Nanobody edits against a bacterial glucose transporter subunit

A proline in a surface loop is the most distinctive residue of this site on the bacterial PTS system glucose-specific transporter subunit IIBC. Its ring offers a rigid, nonpolar surface, with a helix on one side and strands nearby.

The target sequence, possibly just one domain: MRLLKEHQTIVAGLGGKDNIEIVDCCATRLRVTLHQNDKVDKVLLESTGAKGVIQQGTGVQVIYGPHVTVIKNEIEELLGD

The starting nanobody, 121 residues long: QVQLVESGGGLVQAGDSLRLSCAASGLTFSTDAPGWFRQAPGREREFVASINWSGTTYYGTDSVKGRFAISRDNAKNTMYLQMNSLKPEDTAVYYCAAVVRDDDDDYTDYWGQGTQVTVSS

Numbering is sequential along each chain and follows no antibody scheme. All structures and outcomes here were predicted computationally, and none was checked by experiment.

At the start, the binder's framework residues F37 and F47 lay against that proline, the target's P66, while framework W111 met the target's A27. In CDR2, S50 also touched the proline and Y58 rested on the target's H67. CDR3 residues V99, D106, Y107 and D109 covered the target's T28 and the adjoining strands. Each trial altered the parent sequence, meaning the best design up to that point.

Trial 1. The binder received P34L/G35D/D106T, and the predicted outcome was a large decline in binding. In CDR1, P34 and G35 had only grazed the target's P66, while D106 had formed a salt bridge with the target's R29. The variant had no reliable pose. Replacing proline and glycine can disturb a backbone, but no single edit could be blamed.

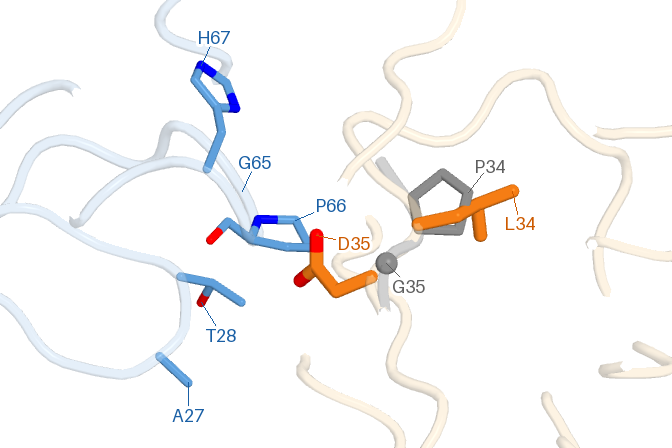
G35D/P34L overlaid on the parent's pose near the target's T28, P66 and H67, with old side chains gray, new ones orange and target residues blue. Here and below, any dashes link polar atoms that lie close in one sampled model; only those that persist from model to model count as bonds in the text.

Trial 2. Against the parent sequence, N52R was predicted to make a better binder. N52, in CDR2, had made no lasting contact. Arginine formed a salt bridge with the target's helical E6, hydrogen-bonded to its T48 backbone and lay against its H67. Length and positive charge probably let it reach these partners together. The binder's Y58 also gained contact with the target's V70, although the bridge from binder D106 disappeared. N52R was carried forward.

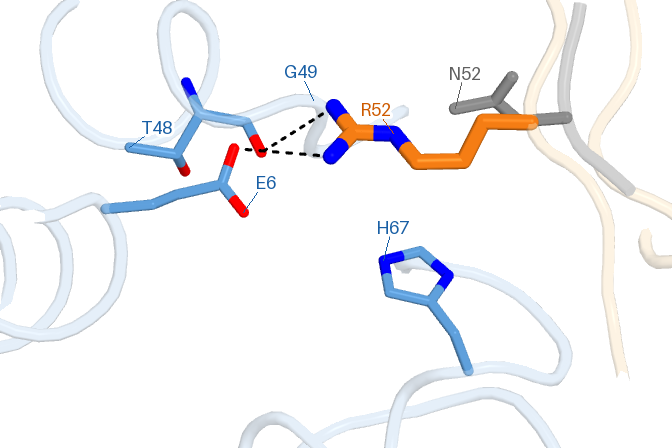
N52R beside the target's E6, T48, G49 and H67.

Trial 3. For this binder, G35R/Y58V/D109E was expected to hinder binding severely. G35 had sat at the edge of the target's P66, Y58 had covered its H67 and V70, and D109 had hydrogen-bonded to its T28. No convincing pose emerged. Crowding at 35, lost aromatic surface at 58 and a longer acid at 109 were all possible causes.

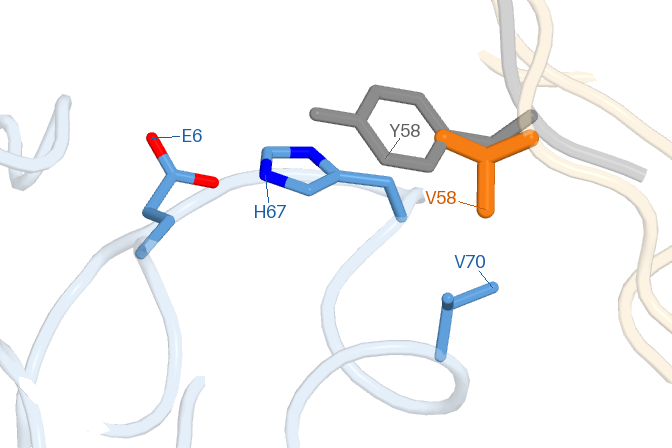
Y58V overlaid on the parent's pose near the target's E6, H67 and V70.

Trial 4. The edit Y107R brought a steep decline in predicted binding. This CDR3 tyrosine had made a backbone hydrogen bond with the target's R29, bonded to its K51 backbone, and rested on its K51, I54 and I63. With arginine, the complex could not be placed reliably. A flat ring probably suited those nonpolar surfaces better than a positive charge did, particularly beside the target's own lysine and arginine.

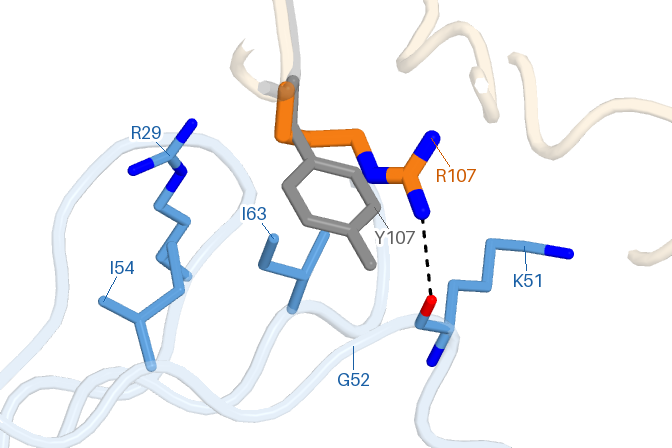
Y107R among the target's R29, K51, G52, I54 and I63.

Trial 5. Compared with the parent sequence, A33Y/D105I/D109N gave a poorer binder in the prediction. In CDR1, Y33 went well beyond alanine's light touch, hydrogen-bonding to the target's G49 backbone and contacting its K51, Y64 and G65. I105 stayed marginal, and N109 kept the contacts with the target's T28. The binder's D106 bridge returned, but its R52 lost the bond to the target's T48, and its Y58 left the target's V70. New contacts did not ensure a better design.

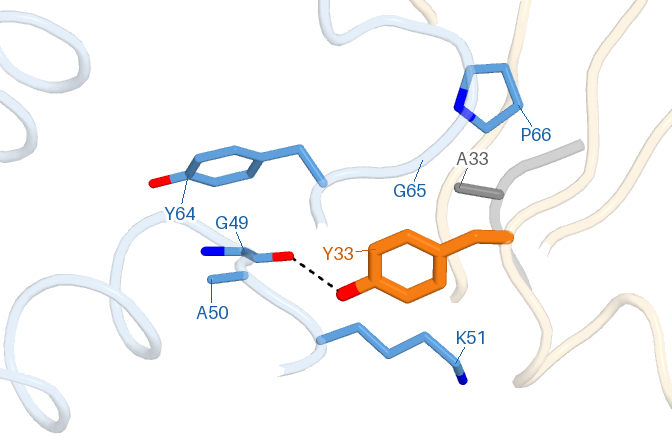
A33Y near the target's G49, K51, Y64, G65 and P66.

Trial 6. On its own, D109N was predicted to hinder binding. Like aspartate, asparagine hydrogen-bonded to the target's T28 and lay against it, although the binder's Y107 lost its packing against the target's K51. The negative charge may have strengthened the hydrogen bond or helped position CDR3. This edit alone could have accounted for the decline in trial 5.

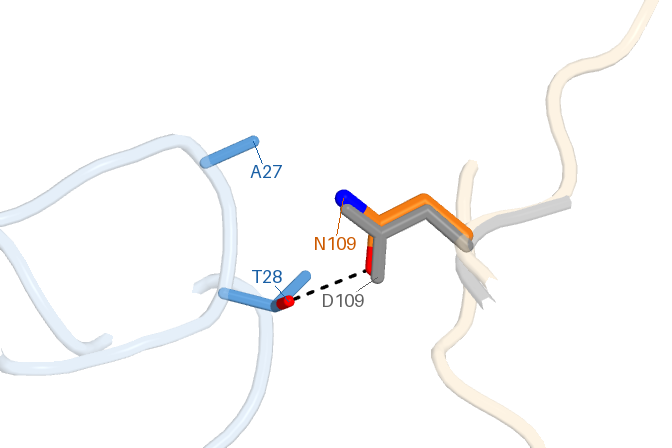
D109N beside the target's A27 and T28.

Trial 7. With R52Y, the modelled outcome was a decline in binding. Tyrosine still touched the target's H67 and hydrogen-bonded to its G49 backbone, but gave up the links to its E6 and T48. Gains elsewhere, including the restored bridge from binder D106 to target R29, did not compensate. This suggested that a charged partner for the target's E6 was worth more than a ring here.

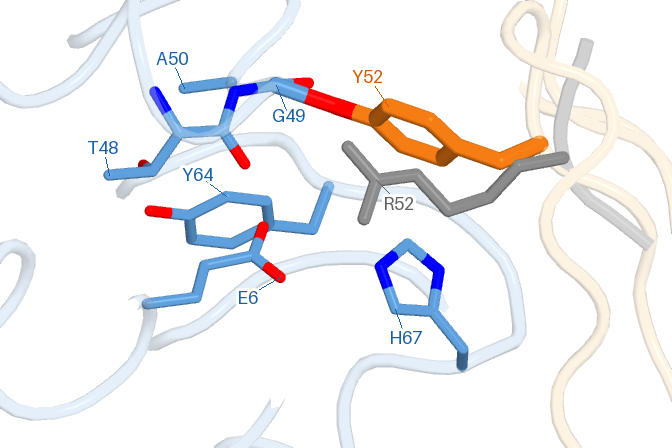
R52Y near the target's E6, T48, G49 and H67.

Trial 8. Relative to the parent sequence, D32S/S50N/R101K was predicted to leave a much poorer binder. In CDR1, D32 had formed a salt bridge with the target's K51. S50 had brushed the target's P66 and H67, and R101 in CDR3 had brushed its K51. The variant found no dependable pose. Losing the bridge or crowding the proline might have been responsible, but the edits were not separated.

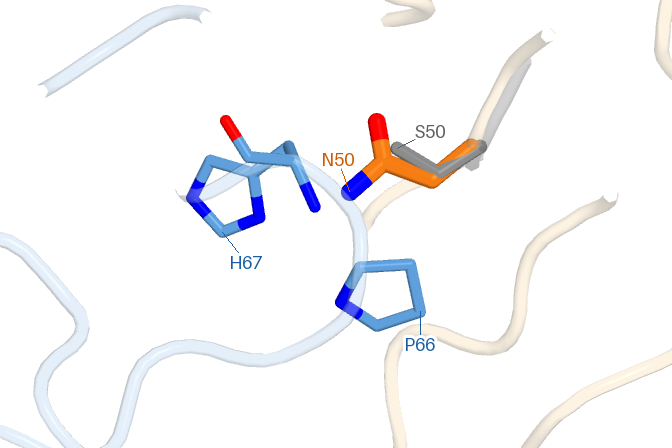
S50N overlaid on the parent's pose beside the target's P66 and H67.

Trial 9. The combination T31R/G35S/Y107R greatly hindered predicted binding and left the pose uncertain. The CDR1 residues T31 and G35 had only skimmed the target's K51 and P66, respectively, whereas Y107 had lain across the target's strands. Since Y107R had been this damaging alone, the trial said little about the other edits.

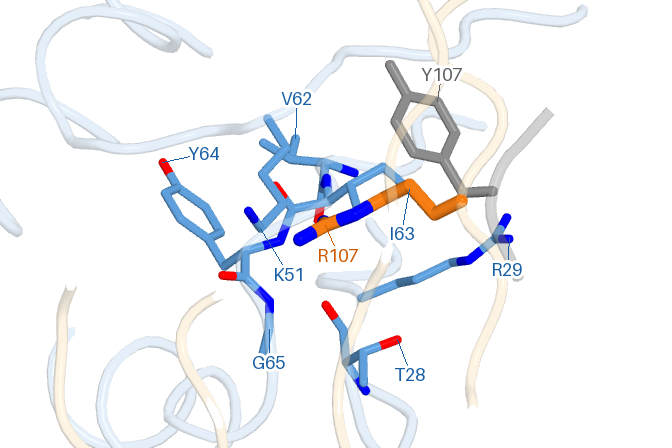
Y107R overlaid on the parent's pose near the target's R29, K51 and I63.

Trial 10. The binder was given R52W/D105N/D109Y, and computed binding fell sharply. The nanobody adopted a different pose. W52 lay on the target's E6, T9 and T48, N105 bonded to its K17 and D18, and Y109 reached its D41 and L44. Removing both the salt bridge at 52 and the bond from 109 to the target's T28 may have released the original arrangement.

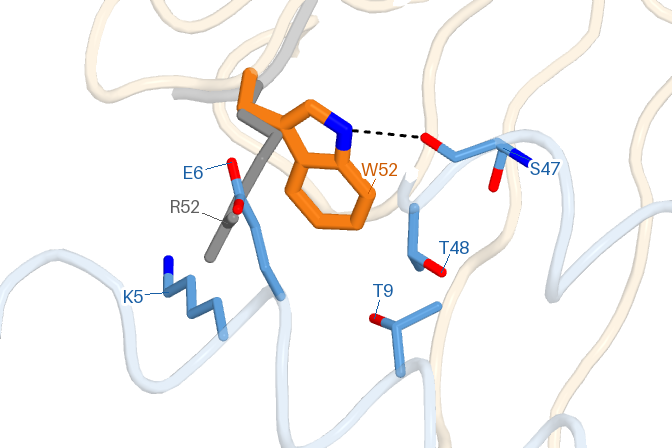
R52W near the target's E6, T9, S47 and T48, with the old binder overlaid on the new pose.

Trial 11. Against the parent sequence, W53S/D105G/D106T was expected to produce a better binder. W53 in CDR2 and D106 had no persistent target contact, and D105 had only grazed the target's I54. None of the replacements made steady contact, though the binder's T31 gained a backbone hydrogen bond with the target's K51. Less bulk or less negative charge may have helped the loops settle, but the contacts did not establish a cause. All three edits joined N52R in the parent sequence.

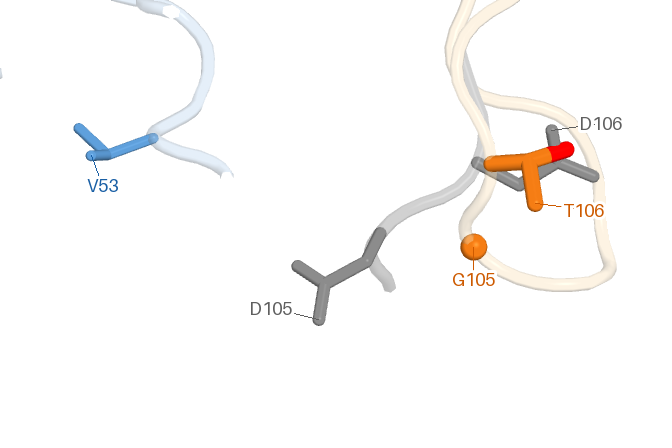
D105G/D106T near the target's V53.

Trial 12. T31Q was roughly neutral for predicted binding. The backbone hydrogen bond between binder T31 and target K51 gave way to a faint contact from glutamine. That bond therefore seemed dispensable, and an unlikely sole explanation for the gain in trial 11. The parent sequence kept T31.

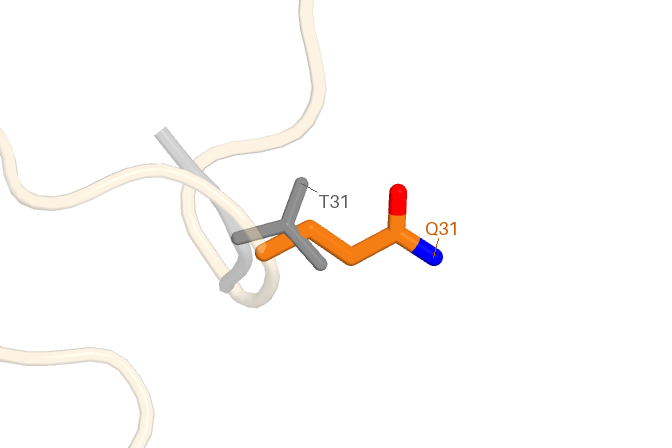
T31Q, with no target residue close enough to be drawn.

Trial 13. The single edit G35R led to a large decline in modelled binding, with no trustworthy pose. Glycine had scarcely touched the target's P66, yet its lack of a side chain probably left room for that loop to approach. Arginine may have filled the space or disturbed the nanobody's own packing. This edit was enough to explain trial 3.

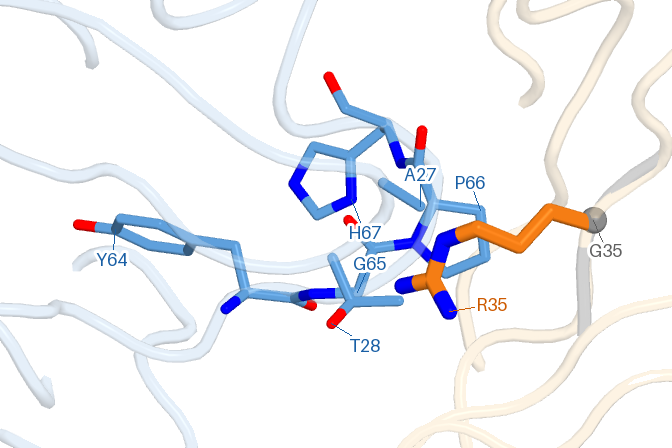
G35R overlaid on the parent's pose near the target's A27, T28, G65 and P66.

Trial 14. Compared with the parent sequence, R52K was predicted to give a poorer binder. Lysine preserved the salt bridge with the target's E6 and the contact with its H67, but missed its T48 backbone. The binder's T31 also lost its hydrogen bond. Charge alone appeared insufficient, perhaps because arginine's broad guanidinium group can serve several acceptors at once.

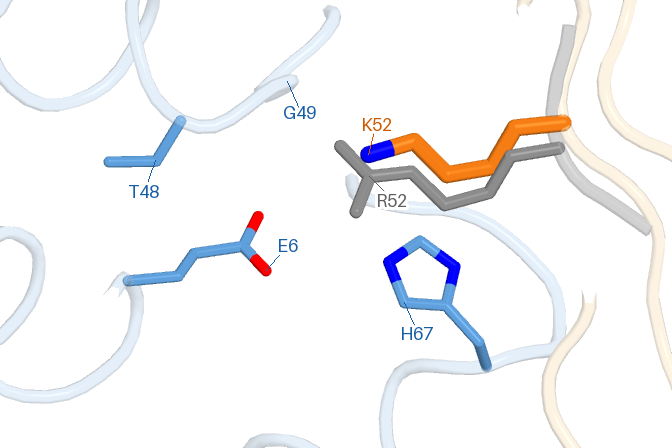
R52K beside the target's E6, T48, G49 and H67.

Trial 15. Together, T31F/D32G/Y58R strongly hindered binding in the prediction. T31 had bonded to the target's K51, D32 had lightly touched the same lysine, and Y58 had covered the target's H67 and V70. No pose was well supported, so damage to CDR1 could not be distinguished from loss of the CDR2 ring.

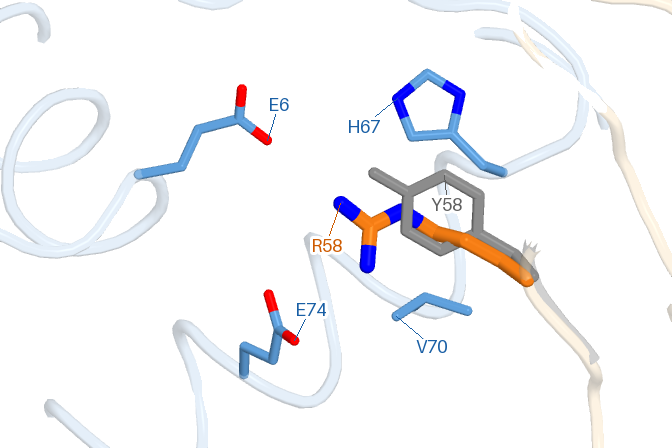
Y58R overlaid on the parent's pose near the target's E6, H67, V70 and E74.

Trial 16. After G35V/Y58L/V99H, the expected outcome was a large decline in binding. G35 had bordered the target's P66, Y58 had rested on its helix, and V99 had nestled among its T28, K51 and I63. The pose was again unresolved. Valine at 35 or a larger, polar histidine at 99 could have crowded the interface, though neither was tested alone.

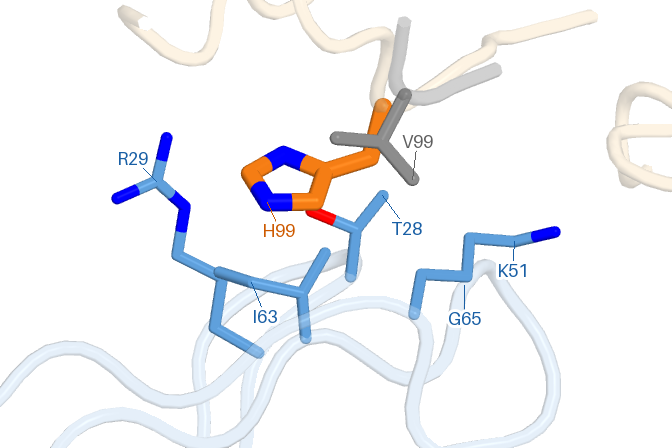
V99H overlaid on the parent's pose among the target's T28, R29, K51 and I63.

Trial 17. Against the parent sequence, Y58R alone left a poorer binder by prediction. Arginine retained contact with the target's H67 and V70 and added a salt bridge to its E6. The binder's R52 already served that glutamate, so another positive charge may have offered less than the tyrosine ring had. The decline was milder than in trial 15, implicating the CDR1 edits there as well.

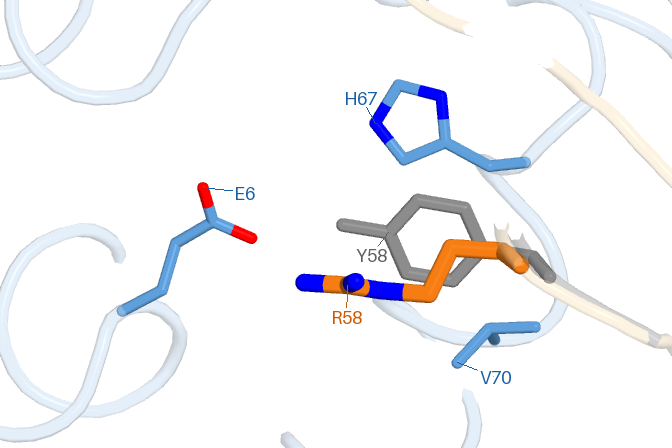
Y58R beside the target's E6, H67 and V70.

Trial 18. Restoring the starting residue with R52N was predicted to hinder binding. Asparagine held none of arginine's contacts with the target's E6, T48 and H67, and the binder's Y58 again lost the target's V70. This mirrored trial 2 and showed that arginine's modelled advantage persisted alongside the edits from trial 11.

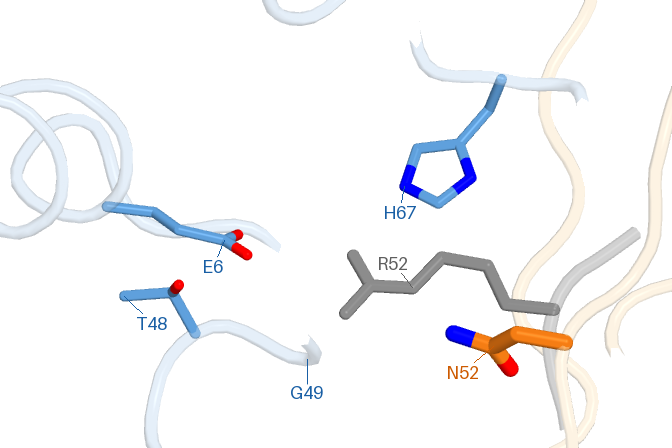
R52N near the target's E6, T48, G49 and H67.

Trial 19. The binder received D32Y/A33S/Y58F, and predicted binding declined greatly. Y32 lost aspartate's slight contact with the target's K51, and S33 stayed peripheral. F58 still lay on the target's H67 and V70, while the binder's R52 gained a hydrogen bond to that histidine. These modest contact changes did not explain so large a drop.

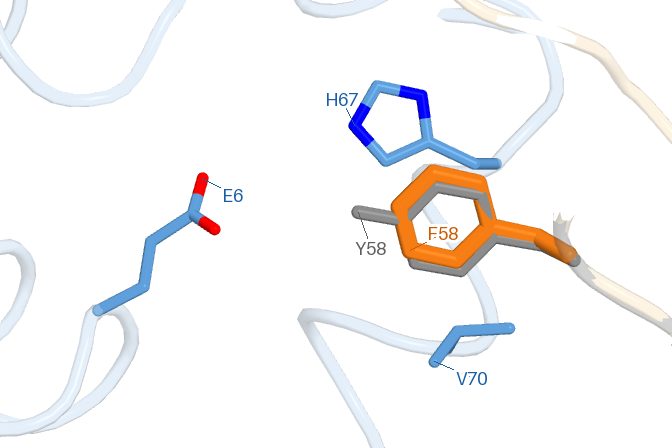
Y58F beside the target's E6, H67 and V70.

The best design overall came from trial 11 and carried N52R/W53S/D105G/D106T. It was predicted to bind far better than the starting nanobody, with a confidently modelled interface.

Its sequence: QVQLVESGGGLVQAGDSLRLSCAASGLTFSTDAPGWFRQAPGREREFVASIRSSGTTYYGTDSVKGRFAISRDNAKNTMYLQMNSLKPEDTAVYYCAAVVRDDDGTYTDYWGQGTQVTVSS

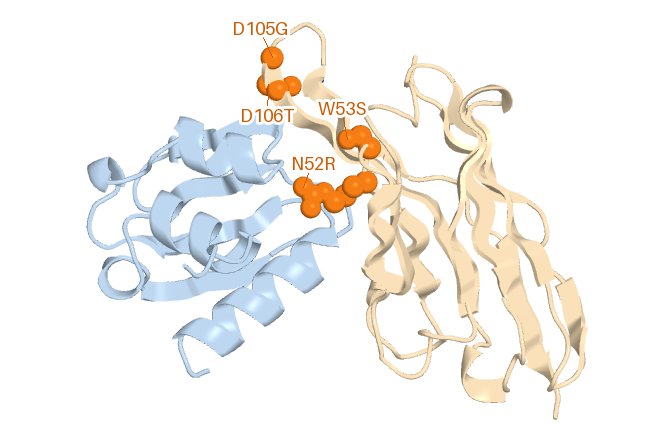
The whole final complex, with the target pale blue, the binder pale orange and side chains that differ from the start shown as orange spheres.

For this target, the predictions favored a nonpolar center with well-placed polar groups around it. The binder's F37, F47 and small S50 surrounded the target's P66, while W111 covered its A27 and V99 met its T28, K51 and I63. None of these was tested alone, so their support came mainly from the modelled structure.

Single edits gave firmer evidence. At binder position 52, the predictions favored arginine, which joined the target's E6, T48 and H67, over lysine, tyrosine or asparagine. They preferred tyrosine to arginine at 107, on the target's strands, and at 58, on its helix. At 109, aspartate fared better than asparagine beside the target's T28. Glycine was the safest choice at 35, although only arginine was tried there in isolation. Position 31 tolerated glutamine, and serine, glycine and threonine at 53, 105 and 106 were favored as a group.

The predictions argued against bulk at binder position 35, positive charge in place of either contacting tyrosine, and trading away R52's interactions for contacts elsewhere. An added salt bridge or a larger contact surface did not by itself improve predicted binding.